The target is the hydrogenase assembly chaperone HypC/HupF from Sutterellaceae.

Target sequence: MCLAIPARITRVADDGRTAEADIGGIEKSIDVSLIDDPKPDDWVIVHVGFALNRISPEEAAETLKLINAEGGLS

Starting nanobody, numbered sequentially like the target: QVQLQESGGGLVQPGGSLRLSCAASGRISDVLASSWFRQAPGKEREFVATAVSAKGRTFYADSVQGRFTVSRDNAKNTVYLQMNSLKPEDTAVYYCAILGSSSGGPYRGYWGQGTQVTVSS

Every structure and every effect on binding described here is computed, not measured.

We begin with G109A in CDR3, and predicted affinity falls sharply. The glycine only grazes the target's L3, while alanine rests against it, but the binder's W111 loses contact with the target's M1. Perhaps there is too little room for a methyl group, or the loop needs glycine's flexibility. We keep the starting design as the parent.

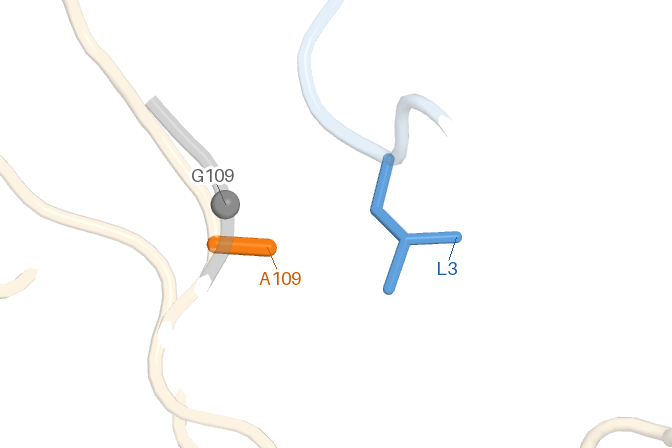
G109A beside the target's L3, with the old side chain in gray, the new one in orange and target residues in blue. Each close-up shows one of several predicted models, with close polar atoms joined by dashes; a bond that most other predictions lack is treated as absent in the text.

With S35V+S101R, predicted affinity rises. In CDR1, valine gives up serine's hydrogen bond to the target's H47 and lies against both H47 and L3, while the binder's T50 picks up a hydrogen bond to that histidine. In CDR3, position 101 goes from having no lasting partner to forming a salt bridge with the target's E59. Some contacts go, including the bridge from the binder's K55 to the target's D36. Either mutation could be responsible for the gain, and both pass into the new parent.

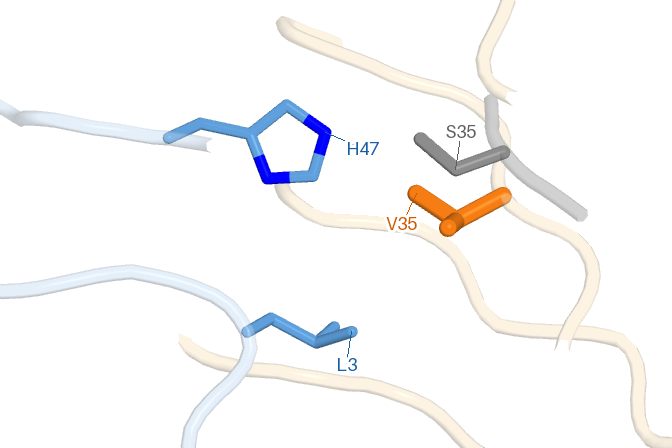
S35V with the target's L3 and H47.

A54H, in CDR2, leaves predicted affinity essentially unchanged. Alanine touches the target's L34, whereas histidine hydrogen-bonds to the backbone of the target's L52. Nearby, the binder's K55 recovers its bridge to the target's D36 but loses a hydrogen bond to the backbone of the target's S33. These exchanges seem to cancel, and alanine stays.

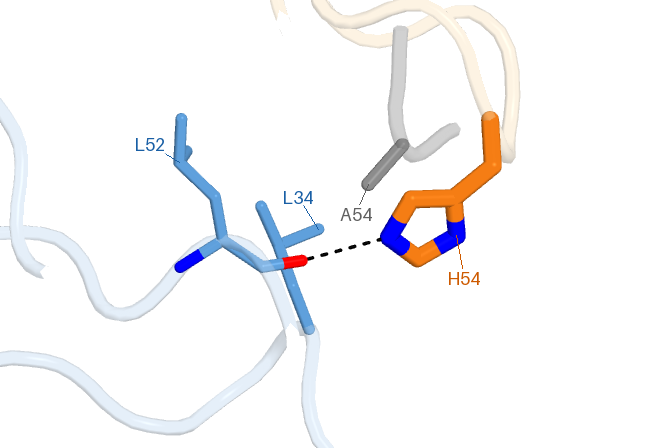
A54H with the target's L34 and L52.

Next comes L99P in CDR3, which is expected to be a much weaker binder. Leucine sits against the target's A4, but the proline variant cannot be placed reliably on the target, so we have no new contacts to read. Proline restricts the backbone and removes its amide hydrogen, which may distort the loop.

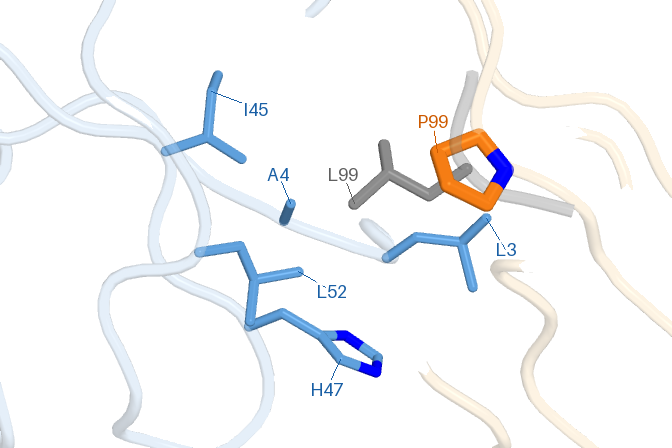
L99P laid onto the parent's pose, with the target's L3, A4, I45, H47 and L52.

For L32F+P106K, predicted affinity is far lower. In CDR1, leucine reaches the target's I45 and N53, and phenylalanine keeps only N53. In CDR3, proline leans on the target's helix at L66, and lysine finds no stable partner. Each mutation gives up a hydrophobic contact, so either could account for the drop.

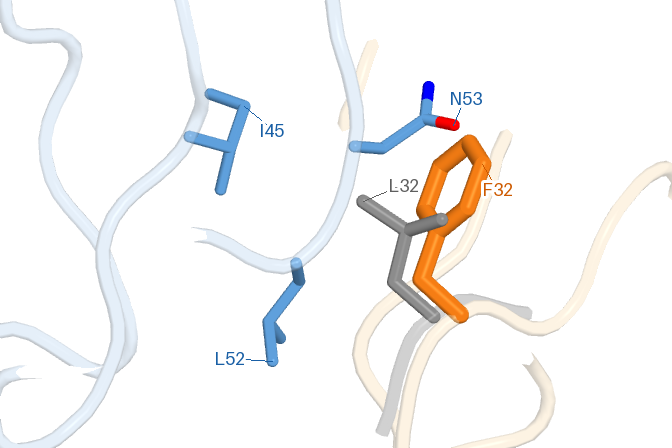
L32F with the target's I45, L52 and N53.

Two CDR2 mutations, T50N+F59A, bring a steep fall in predicted affinity. Asparagine preserves threonine's hydrogen bond to the target's H47 but not its snug fit against that residue. Alanine is too short to reach the target's F50, where the binder's F59 made an aromatic contact. Lost packing is a plausible cause, though we cannot divide it between the two sites.

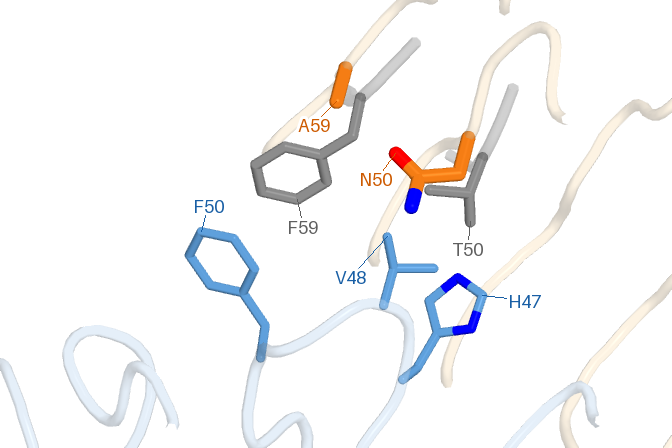
T50N+F59A with the target's H47, V48 and F50.

When we turn to Y110E in CDR3, predicted affinity is lower. The tyrosine has no persistent contact with the target, and glutamate only brushes the target's L3, while the binder's V35 loses its hold on that leucine. The direct contacts explain little. The tyrosine may support the loop, or an added negative charge may be unwelcome near this acidic target.

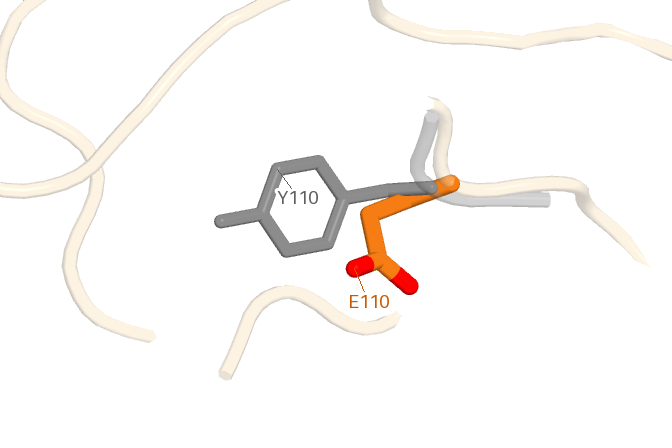
Y110E, with no target residue close enough to be drawn.

The design I98L+Y107V, with both mutations in CDR3, is expected to bind much more weakly. Position 98 just skims the target's L3 with either side chain. More happens at 107, where tyrosine lies against the target's I45 and I55 and hydrogen-bonds to its N53. Valine retains I45 and adds a backbone hydrogen bond to the target's E59, but misses I55 and N53. That makes 107 the likelier cause, although the pair does not isolate it.

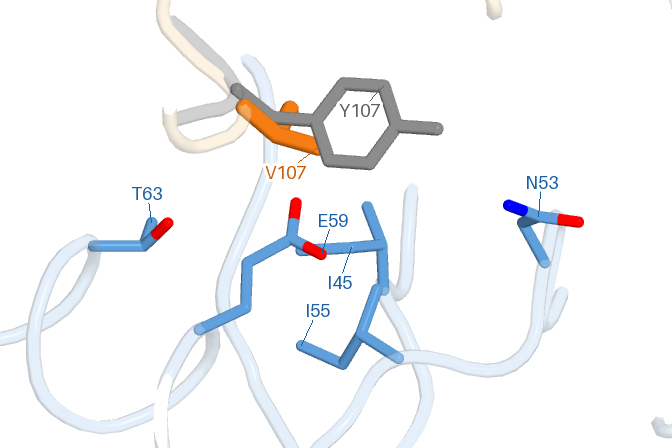
Y107V with the target's I45, N53, I55, E59 and T63.

Predicted affinity drops a long way with A33L+F59E. In CDR1, leucine presses against the target's H47 and L52, which alanine scarcely reaches. Glutamate at 59 still meets the target's F50, but puts a charge against a nonpolar ring. The binder's R57 gains a salt bridge to the target's D31, yet the binder's L32, A54 and L99 part from the target's I45, L34 and A4, respectively. Crowding at 33, the charge at 59, or both may unsettle the fit.

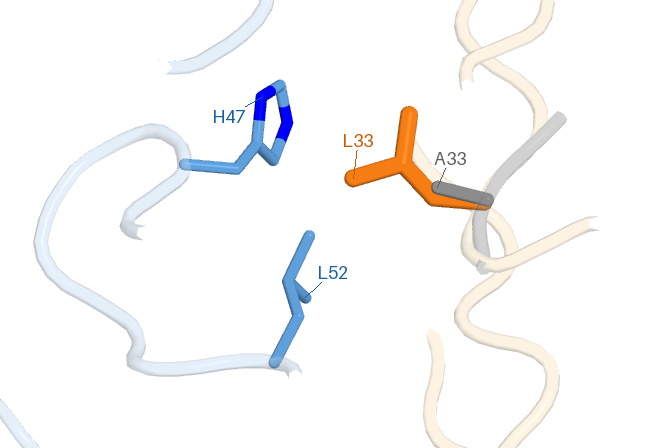
A33L with the target's H47 and L52.

Now take L32R, whose predicted affinity is much lower. Leucine's contacts with the target's I45 and N53 give way to a complex too uncertain to interpret. A long, charged side chain is probably a poor match for a spot beside an isoleucine. Together with the earlier phenylalanine, this suggests that a compact aliphatic group suits the position.

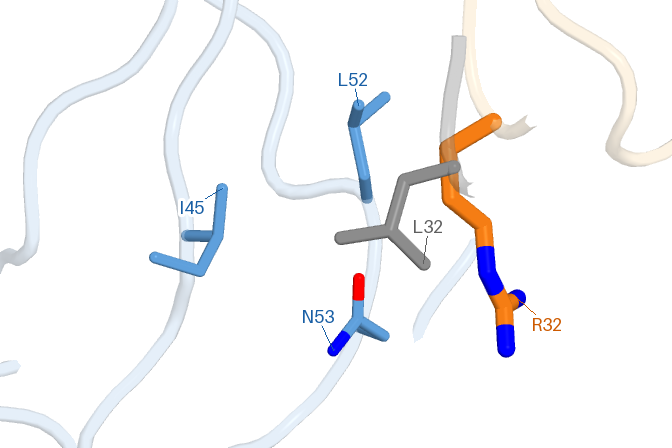
L32R with the target's I45, L52 and N53.

K55T+G109S is expected to be a far weaker binder. In CDR2, lysine lies along the target's L34 and hydrogen-bonds to the backbone of its S33; the shorter threonine loses that bond and hardly reaches L34. Serine at 109 settles against the target's L3, just as alanine did. Since alanine there was costly by itself, we cannot assume that the lysine explains this result.

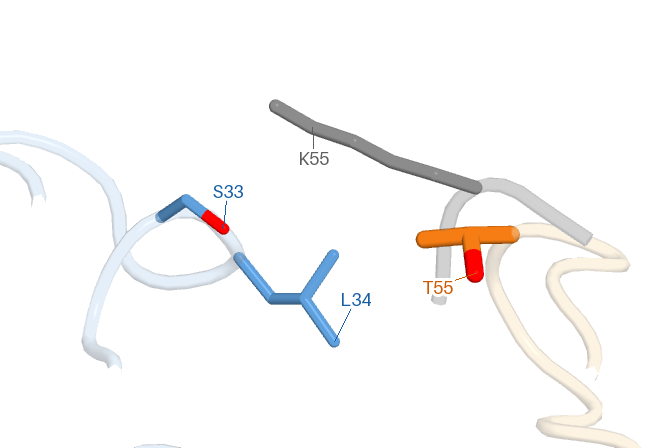
K55T with the target's S33 and L34.

With L99F, predicted affinity is higher. Leucine's steady partner was the target's A4, and the larger ring spans L3, A4 and I45, apparently filling this hydrophobic patch more completely. Around it, the binder's A33 closes on the target's H47, and the binder's R108 forms a salt bridge with the target's E70. The binder's Y107 lets go of the target's I45 and gains a backbone hydrogen bond to T63 on the target's helix. This design becomes the parent, carrying S35V+S101R+L99F.

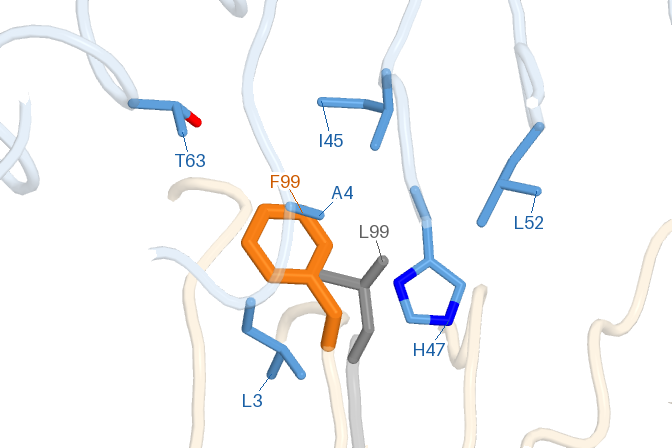
L99F with the target's L3, A4, I45, H47, L52 and T63.

F99Y adds just a hydroxyl group, and predicted affinity falls steeply. Tyrosine touches the same target residues, L3, A4 and I45, although the binder's V35 slips off L3. So small a change in contacts hardly explains the size of the effect. One possibility is that the hydroxyl is buried without a hydrogen-bonding partner.

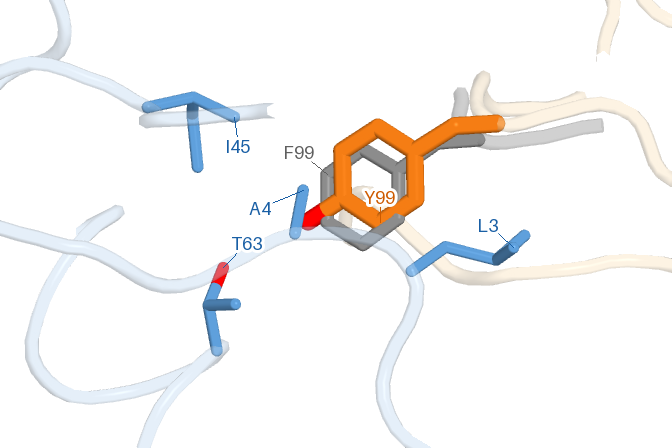
F99Y with the target's L3, A4, I45 and T63.

For F99I+G109A, we get a lower predicted affinity. Isoleucine keeps the target's L3 and A4 but trades I45 for H47, and alanine again moves against L3. The binder's A97 loses that leucine, and its P106 shifts from the target's L66 to E62. G109A was already unfavorable alone in the starting design, so this does not tell us how isoleucine itself compares with phenylalanine.

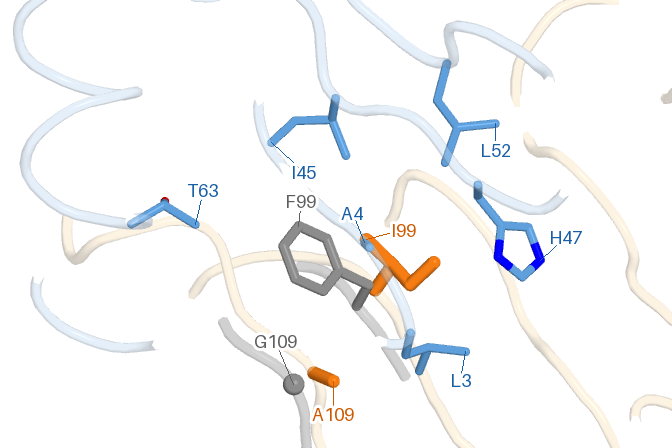
F99I+G109A with the target's L3, A4, I45, H47, L52 and T63.

F59Y+P106F yields a much lower predicted affinity. Tyrosine at 59 maintains the contact with the target's F50. At 106, phenylalanine leaves proline's partner, the target's L66, and lies by the acidic E59 and E62 of the same helix. The binder's Y107 also loses its backbone bond to the target's T63. The visible disruption points toward 106, but a cost from the new hydroxyl at 59 remains possible.

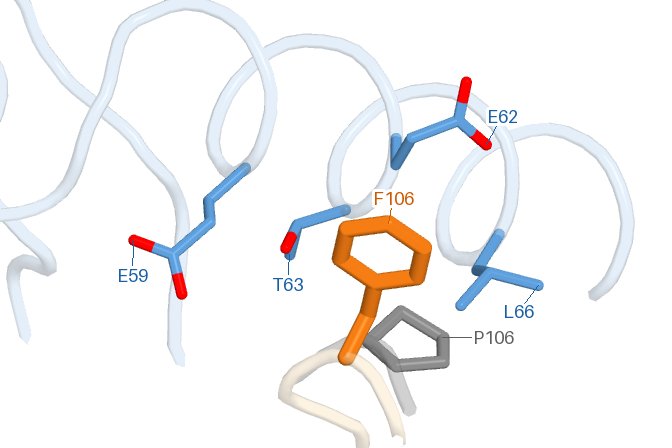
P106F with the target's E59, E62, T63 and L66.

From L32P+F99V we expect a much weaker binder. The parent's L32 and F99 both touch the target's I45, with L32 also reaching N53 and F99 covering L3 and A4. The variant has no trustworthy modelled arrangement on the target. Both side chains shrink, and proline may also bend CDR1, but we cannot separate those effects.

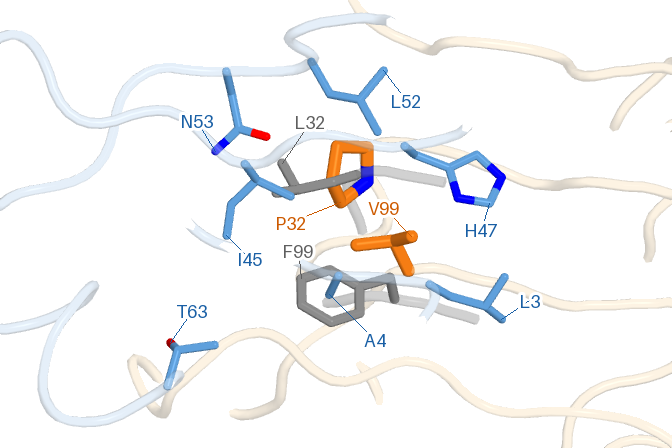
L32P+F99V with the target's L3, A4, I45, H47, L52, N53 and T63.

With R108S in CDR3, predicted affinity falls by a wide margin. Arginine does double duty on the target's helix, resting against L66 and pairing its charge with E70. Serine, short and neutral, does neither. The binder's V35 and Y107 also lose their links to the target's L3 and T63, respectively, so the arginine may help seat the surrounding interface.

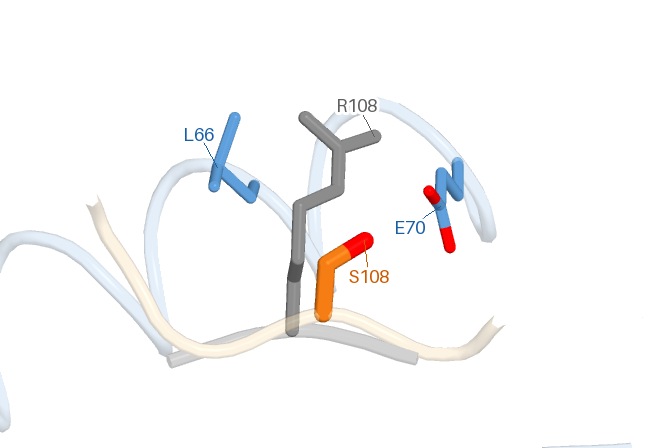
R108S with the target's L66 and E70.

Y107L is expected to bind far more weakly than the parent. Tyrosine hydrogen-bonds to the target's N53, lies against its I55 and makes a backbone bond to its T63. Leucine replaces all of that with a contact to the target's I45. As with valine earlier, hydrophobic character alone seems insufficient without the ring's reach and polar tip.

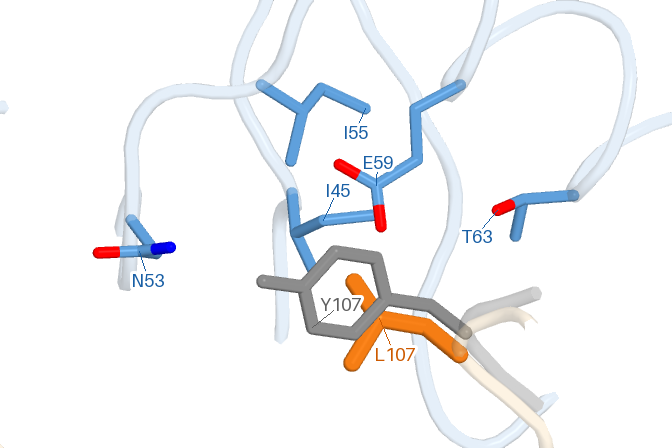
Y107L with the target's I45, N53, I55, E59 and T63.

The best design overall is therefore S35V+L99F+S101R. Its predicted affinity is far higher than that of the starting nanobody, and its interface is modelled with confidence.

Final sequence: QVQLQESGGGLVQPGGSLRLSCAASGRISDVLASVWFRQAPGKEREFVATAVSAKGRTFYADSVQGRFTVSRDNAKNTVYLQMNSLKPEDTAVYYCAIFGRSSGGPYRGYWGQGTQVTVSS

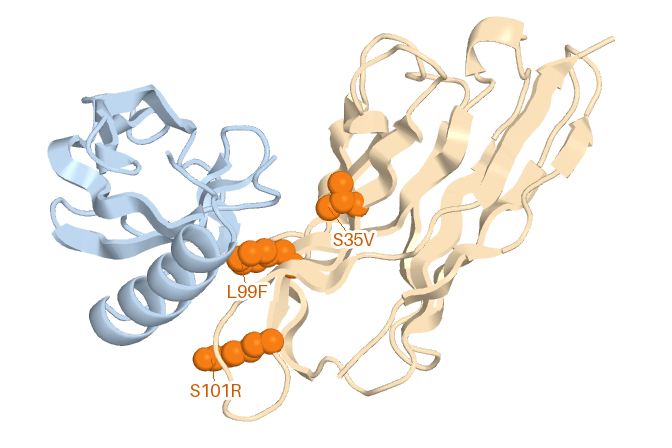
The whole final complex, with the target in pale blue, the binder in pale orange and the side chains that differ from the start as orange spheres.

So what does this target want? The predictions favor close, nonpolar cover over its L3, A4 and I45. Phenylalanine at binder position 99 does best among the residues tried, flanked by leucine at 32 and valine at 35, with the binder's F37, A97 and W111 also gathered around the target's L3. Beside that patch, the favored design meets the target's H47 with a small A33 and a hydrogen-bonding T50, and the target's F50 with an aromatic F59, though these choices were tested only in paired mutations.

Along the target's acidic helix, the predictions favor arginine at binder position 108 for L66 and E70, and tyrosine at 107 to link the helix with the target's N53 and I55. Proline at 106 and arginine at 101 fit the same picture, meeting the target's L66 and E59, but neither was tested alone.

The predictions argue against a hydroxyl on the ring at binder position 99, proline there, a positive charge at 32, glutamate at 110, shorter side chains at 107 or 108, and even a small side chain in place of G109. An added contact is no guarantee of higher predicted affinity, so judge each one alongside what its neighbors lose.